# Reshaping a minibinder against a DUF4251 domain-containing protein

The starting design is a 71-residue, three-helix minibinder, modeled against a DUF4251 domain-containing protein from Bacteroidota.

Target: MRLSILLISFFFLCSSLSAQNNVPAQKKHVSLNPYDFTIKDTANYIFFPNTQIQLKPPAHFVPYEKIHGFMHPGSSSTLQVTEIQGTPYVMYVKGLTEEYFAQQGIKLVNTENITTKNGNKAVIYTLSFTVKGIDYERMMMFTGDYDRTIWVNANYPVMTKFLLESVLKNSLLSVRF

Starting design: NVIDEDVDVSELTLEKLEKMLDEIKSNPNATQEDYAIFFMKFMEFLKKLFGGDSDDEMEYFEGALDYIFGV

Folding the sequences together gives this model.
Amino acid sequence: MRLSILLISFFFLCSSLSAQNNVPAQKKHVSLNPYDFTIKDTANYIFFPNTQIQLKPPAHFVPYEKIHGFMHPGSSSTLQVTEIQGTPYVMYVKGLTEEYFAQQGIKLVNTENITTKNGNKAVIYTLSFTVKGIDYERMMMFTGDYDRTIWVNANYPVMTKFLLESVLKNSLLSVRF
Amino acid sequence: NVIDEDVDVSELTLEKLEKMLDEIKSNPNATQEDYAIFFMKFMEFLKKLFGGDSDDEMEYFEGALDYIFGV
């Protein structure tokens, strides 16, 4: 089965923005530029498939239930979430060291403590790895509340970083739960 | 514009794409269209790499997904 078949199907799903029937018809134009991934301020929160966790994905990213997330197939870029009950994220991340990642062939590039747009404390690990000769980065964000860890991954090829890194980071930071 | 949109897809290599992106980034006259052309060419390259003429494109994509998600 070709990846291009999946891409064609999602091309027609972009026109399904009209399925947002509660959006007033007199609102701003929706961008149809396929290279504009910008998250509009007026964009709706969207649930990660089969979860109660929401965020605003970049434009042109579509739900993909198999990964519990969203994807842009053409650039092999993804967003996905894992929810861990019974543990605050600060306890969960204690074992996430440079050595831990290196033992798995993954390079730790950066660690950043940050606050999400909804006021939640978070940490983002930026990782790098290679798949089929293509370098990827992963922004692995951990957040949550006192008894739950929310773990959101954004993956993208390094060659797309100039375009996708900032919009994916904005998407991560929009998370709510 | 800094790059030529007529580059033959069959001649695309990762090295050529890296050089194209470096040229765009280093040229103050580069435009949003240059970056869009580059992005399109990179997506064509990924389609060839992962989806080419293999008898199971999803196997390649699922393999990439395992690395992207599984570790």
């Amino acid at each position: 089965m070709r990846l291009s078949i999946l891409l064609i199907s999602f091309f027609f799903l972009c026109s399904s923005l009209s399925a947002q029937n509660n959006v007033p018809a007199q609102k701003k134009h929706v961008s149809l530029n396929p290279y504009d991934f910008t998250i509009k301020d007026t964009a709706n929160y969207i649930f990660f498939p089969n979860t109660q966790i929401q965020l605003k994905p970049p434009a042109h990213f579509v739900p993909y239930e198999k990964i519990h997330g969203f994807m842009h197939p053409g650039s092999s870029s993804t967003l996905q979430v894992t929810e861990i009950q019974g543990t605050p994220y600060v306890m969960y991340v204690k074992g996430l060291t440079e050595e831990y990642f290196a033992q798995q062939g993954i390079k730790l590039v950066n660690t950043e403590n940050i606050t999400t747009k909804n006021g939640n404390k978070a940490v983002i690990y930026t990782l790098s790895f290679t798949v089929k000769g293509i370098d990827y980065e992963r922004m692995m964000m951990f957040t949550g509340d006192y008894d739950r860890t929310i773990w959101v991954n954004a993956n993208y090829p390094v060659m797309t970083k100039f375009l996708l890194e900032s919009v994916l980071k904005n998407s991560l930071l929009s998370v709510r739960f | 514009n800094v790059i030529d949109e007529d580059v033959d897809v069959s001649e695309l290599t990762l090295e050529k794409l890296e050089k194209m992106l470096d040229e765009i980034k280093s040229n103050p006259n580069a435009t949003q269209e240059d970056y869009a052309i580059f992005f399109m060419k990179f997506m064509e390259f990924l389609k060839k790499l992962f989806g080419g003429d293999s008898d199971d494109e999803m196997e390649y994509f699922e393999g990439a997904l395992d690395y992207i998600f599984g570790v």

Helices 1 and 2 cover a largely hydrophobic target patch around Met159 and Phe162. Helix 3 reaches target Met71 and Lys66, and the tail lies across the target's strands. All structures and binding effects here are computed, and none has been tested experimentally. Each step makes substitutions in the template, the best design so far.

## E18K

Binder Glu18, in helix 1, lies against target Met159. How is predicted binding affected by E18K?

It isn't, really. Lysine keeps the contact despite a shifted pose, suggesting that charge matters little here.

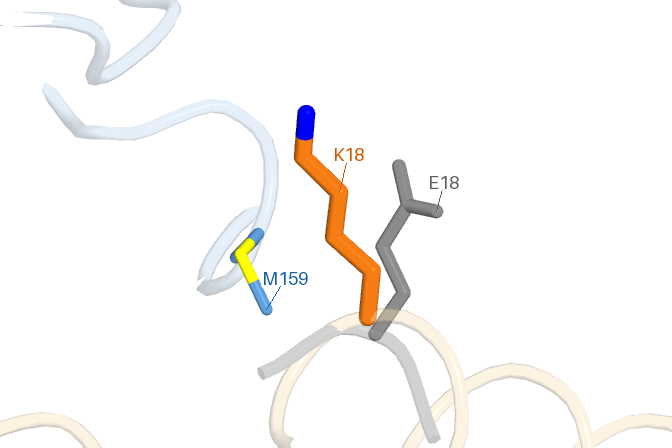
E18K beside target Met159, with the old side chain gray, the new one orange and target residues blue. Throughout, dashed lines are the polar contacts of just the one model drawn; the description keeps to bonds found in a majority of the models.

## E57W

Binder Glu57, in helix 3, has no steady target partner. Does E57W bring about stronger predicted binding than the template's?

No, it weakens. Tryptophan reaches target Phe11, Phe12 and Pro73, but binder Phe38 loses target Phe162 and Phe42 loses Thr160. The new packing may come at helix 2's expense.

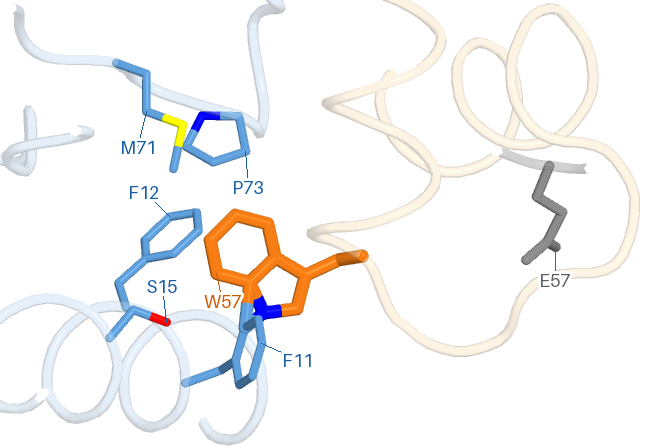
E57W with target Phe11, Phe12 and Pro73.

## F39M/F42Y

In helix 2, Phe39 nestles among target Tyr35, Phe37, His72, Ser75, Thr160 and Leu163, while Phe42 covers Pro157, Met159 and Thr160. What is the expected affinity change for F39M/F42Y?

A large decrease. Tyr42 keeps those partners, but Met39 gives up Phe37, His72 and Ser75 while gaining Phe162. Methionine may fill the pocket poorly, though the added tyrosine hydroxyl could also be costly.

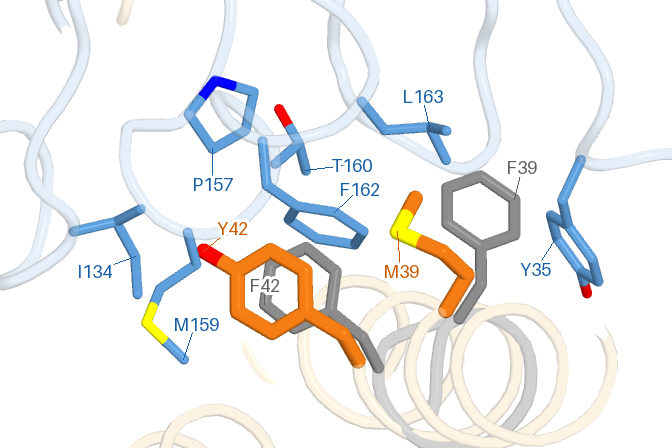
F39M/F42Y with target Tyr35, Pro157, Met159, Thr160, Phe162 and Leu163.

## E62Q

Helix 3's Glu62 forms a salt bridge with target Lys66. Between E62Q and the template, which is predicted to bind more strongly?

Neither; they look equivalent. Glutamine only grazes target Tyr64 and Lys66. The bridge may be worth little, or contacts gained elsewhere may compensate.

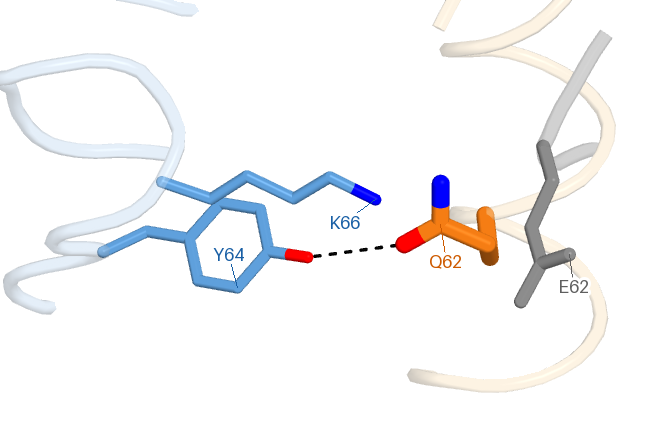
E62Q with target Tyr64 and Lys66.

## F42H/F69E

Binder Phe42 covers target Pro157, Met159 and Thr160, and the tail's Phe69 rests on Ile67, Thr78 and Gln80. What is the net modeled effect of F42H/F69E?

A large loss in binding, with a different pose. His42 holds no steady contact and Glu69 merely brushes target Trp151. Making both sites polar probably removes too much hydrophobic packing.

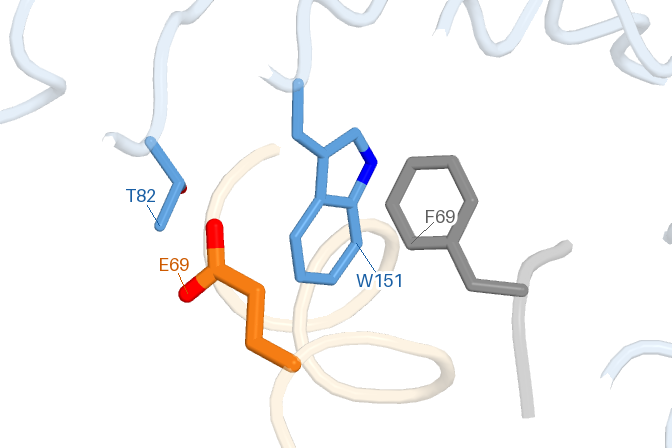
F42H/F69E, showing Glu69 with target Thr82 and Trp151.

## F42M/L46E

One helical turn from Phe42 and its Pro157–Thr160 target patch, binder Leu46 touches target Ser75 and Ile134. How is predicted binding affected by F42M/L46E?

Very negatively. Met42 loses target Met159, and Glu46 trades its packing for a hydrogen bond to Ser76. That bond may not repay burying a charge, but either substitution could be responsible.

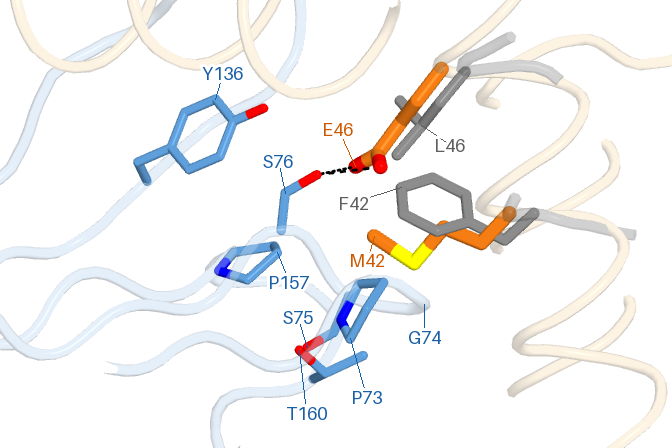
F42M/L46E with target Ser75, Ser76, Pro157 and Thr160.

## E18L/L65I

Binder Glu18 meets target Met159, and Leu65, in the tail, skims Tyr64 and Ile67. Does E18L/L65I strengthen predicted binding?

No, it weakens greatly. Leu18 still meets Met159, and Ile65 skims target Ile67 and Thr78, which explains little. In the shifted pose, however, binder Phe38 and Phe39 both lose aromatic partners.

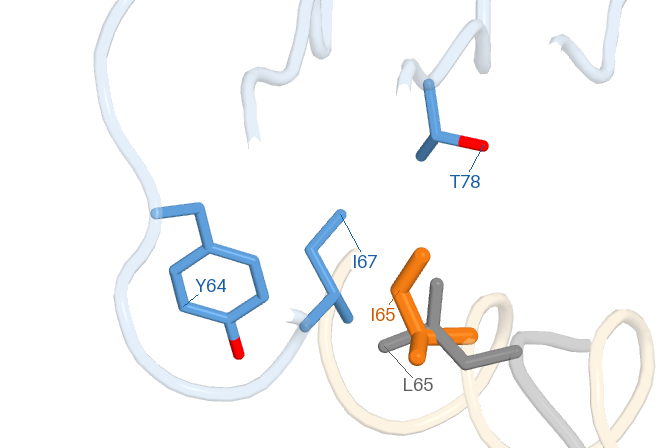
L65I with target Tyr64, Ile67 and Thr78.

## F38A

Helix 2's Phe38 leans on target Met159 and Phe162. What is the expected affinity change for F38A?

A decrease. Alanine reaches neither, so this single substitution suggests the patch needs a large hydrophobic side chain.

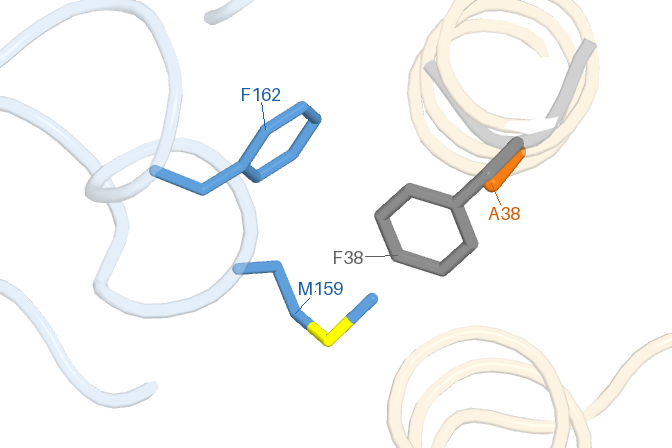
F38A with target Met159 and Phe162.

## M43K

Binder Met43, in helix 2, sits over target Gly74. Which binds more strongly in the models, M43K or the template?

The template. Lysine still reaches Gly74, but binder Phe38, Phe39 and Leu46 each lose a contact. A charge here may unsettle the hydrophobic face.

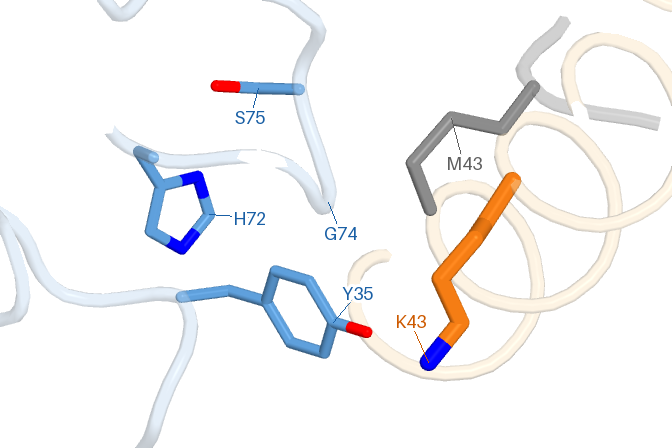
M43K with target Tyr35, His72, Gly74 and Ser75.

## F50W/I68Y

Helix 2's Phe50 touches target Lys132. The tail's Ile68 contacts target Phe129, Tyr136 and Asn155, with a backbone hydrogen bond to Arg138. What net effect on binding is predicted for F50W/I68Y?

No net effect. Trp50 keeps Lys132, and Tyr68 moves to target Val131 and Lys132. Its new packing may replace what it leaves behind.

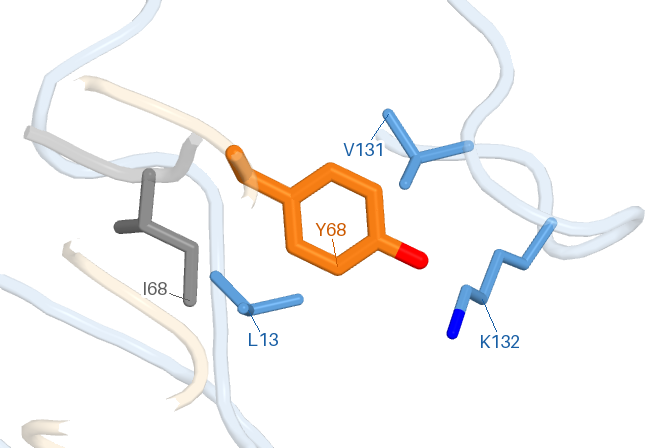
F50W/I68Y, showing Tyr68 with target Leu13, Val131 and Lys132.

## L17Y

Helix 1's Leu17 makes only glancing contact with target Met159. How does L17Y affect predicted binding?

Negatively. Tyrosine gets no better hold on Met159. The contacts don't explain the loss, though the ring might crowd the binder's own helices.

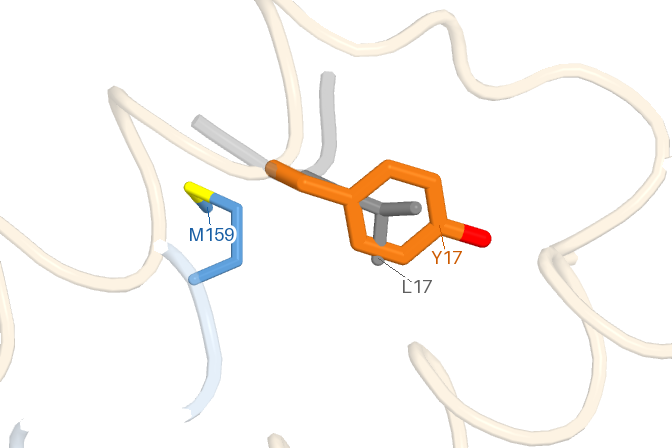
L17Y beside target Met159.

## I68Q

Binder Ile68 sits against target Phe129, Tyr136 and Asn155, its backbone bonded to Arg138. Is I68Q expected to bind more strongly than the template?

No, more weakly. Glutamine only brushes target Thr78, Arg138 and Asn155. Unlike the earlier tyrosine, it finds no substitute packing, perhaps because it offers less nonpolar surface.

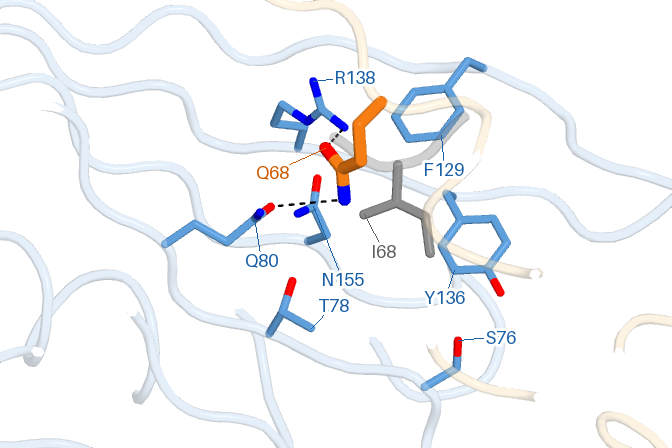
I68Q with target Thr78, Phe129, Tyr136, Arg138 and Asn155.

## M43V/E57W

Binder Met43 covers target Gly74, while Glu57 has no steady partner. What is the expected affinity change for M43V/E57W?

A decrease. Val43 keeps Gly74, and Trp57 meets target Ser15 and Pro73. E57W alone was also unfavorable, so valine's own effect is unclear.

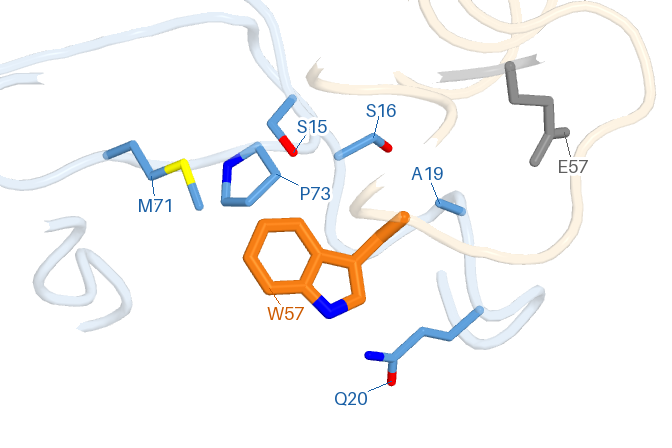
M43V/E57W, showing Trp57 with target Ser15, Met71 and Pro73.

## A64L

Helix 3's Ala64 makes no lasting target contact. Between A64L and the template, which has the stronger predicted binding?

The template. Leucine just grazes target Val131, while binder Phe38, Phe39 and Leu46 shed contacts. The extra bulk may displace helix 2.

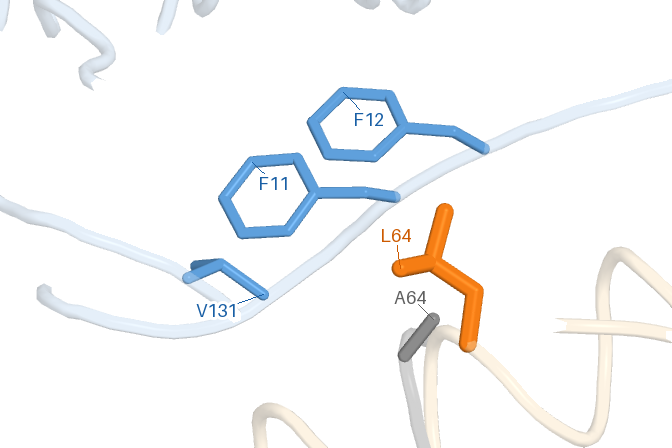
A64L with target Phe11, Phe12 and Val131.

## E18Q/F69Y

Binder Glu18 rests on target Met159, and Phe69 on Ile67, Thr78 and Gln80. What is the net modeled effect of E18Q/F69Y?

A net gain in binding, and this variant becomes the template. Both residues keep their packing, and Tyr69 adds hydrogen bonds to target Thr78 and Asn155. Its hydroxyl plausibly suits these polar neighbors, although neither substitution is tried alone.

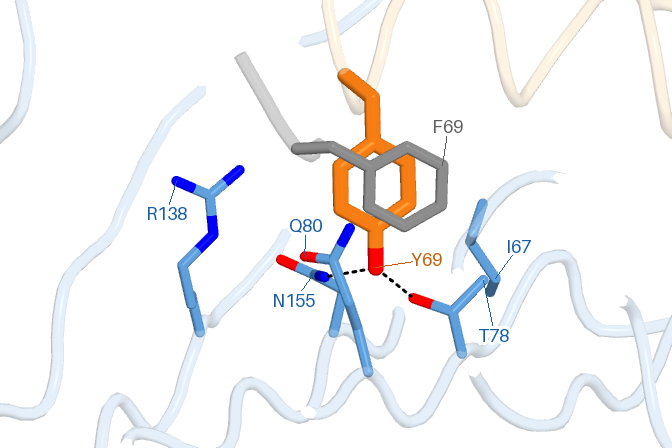
F69Y with target Ile67, Thr78, Gln80, Arg138 and Asn155.

## A36I

Helix 2's Ala36 touches target Tyr35. How is predicted binding affected by A36I?

Hardly at all, so alanine stays. Isoleucine touches the same ring, and its extra bulk apparently adds little.

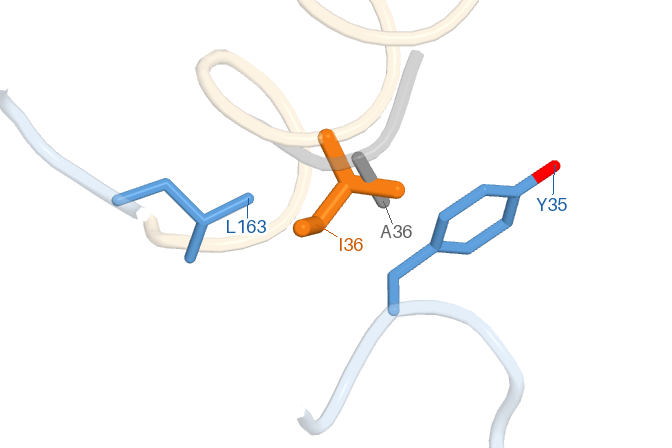
A36I with target Tyr35 and Leu163.

## L46Q/D66W

Binder Leu46 contacts target Ser75 and Ile134, while the tail's Asp66 has no steady partner. Does L46Q/D66W bring about stronger predicted binding?

No, it weakens. Gln46 exchanges its packing for hydrogen bonds to target Ser76 and Tyr136, and Trp66 finds no partner. As with glutamate, a polar residue at 46 may be the problem, though it is again paired.

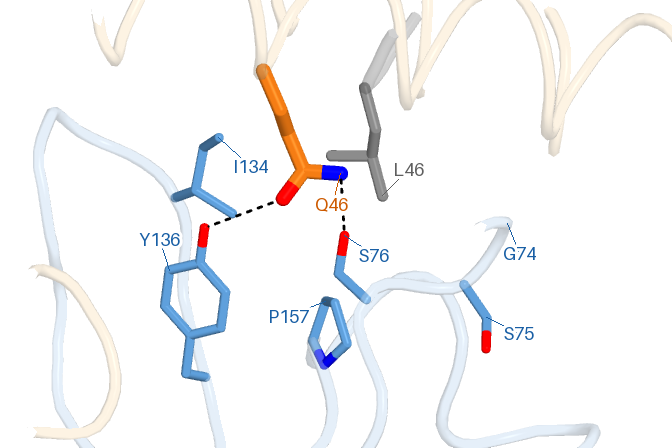
L46Q/D66W, showing Gln46 with target Ser75, Ser76, Ile134 and Tyr136.

## Y67D

In the template, the tail's Tyr67 lies on target Val131 and Lys132. What is the expected affinity change for Y67D?

An increase, and the substitution is kept. Aspartate has no steady target contact, but the pose shifts: binder Asp55 gains a hydrogen bond to target Tyr64 and a salt bridge to Lys66, and Met43 reaches Ser75. Releasing the tyrosine may let helix 3 and the tail settle more favorably.

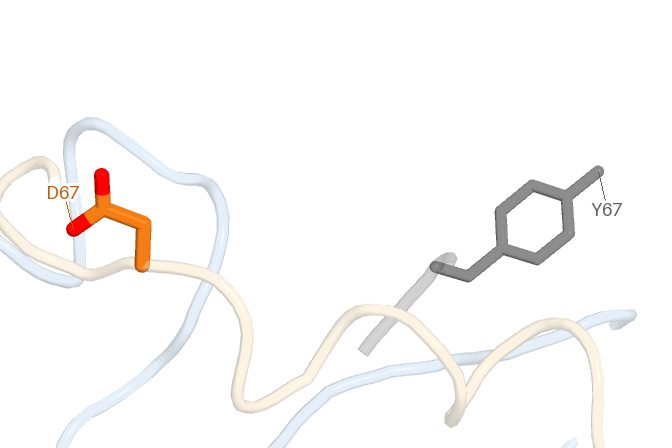
Y67D, with no target residue close enough to be drawn.

## E18Q/Y67D/F69Y

The best design carries these three substitutions and is predicted to bind far better than the start.

Final design: NVIDEDVDVSELTLEKLQKMLDEIKSNPNATQEDYAIFFMKFMEFLKKLFGGDSDDEMEYFEGALDDIYGV

Its confidently modeled interface has a rearranged tail. Binder Phe61 now occupies the target site at Phe129, Tyr136 and Asn155 that Ile68 first held. Ile68 moves to target Leu96, Tyr100 and Trp151. Tyr69 leaves its earlier partners to lie on target Tyr92 and hydrogen-bond to the backbone of Gly95 and Leu96.

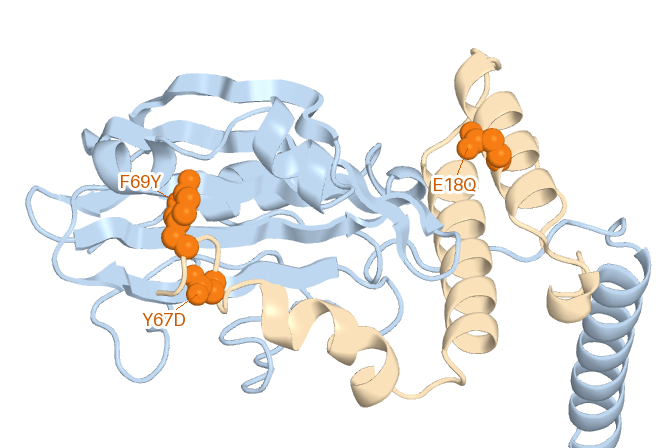
The final complex, target pale blue and binder pale orange, with side chains that differ from the start as orange spheres.

## What does this target want from a binder?

The predictions favor a hydrophobic helix 2: phenylalanines at binder positions 38, 39 and 42 against target Tyr35 and the Pro157–Leu164 stretch, with Met43 and Leu46 along the Gly74–Ser75 loop. Only positions 38 and 43 were changed singly, so the case for the others is less direct.

Across the target's strands, the final model uses aromatic Phe61, followed by a tail with hydrophobic Ile68 and a tyrosine that can both pack and hydrogen-bond. Aspartate is preferred to tyrosine at 67, and Asp55 complements target Lys66. Charge seems to matter little at 18 and 62.

The models disfavor shrinking Phe38, putting polar residues into helix 2's hydrophobic face or at 68, and adding bulk at 17, 57 or 64. New contacts seldom seem to pay when helix 2 loses its own.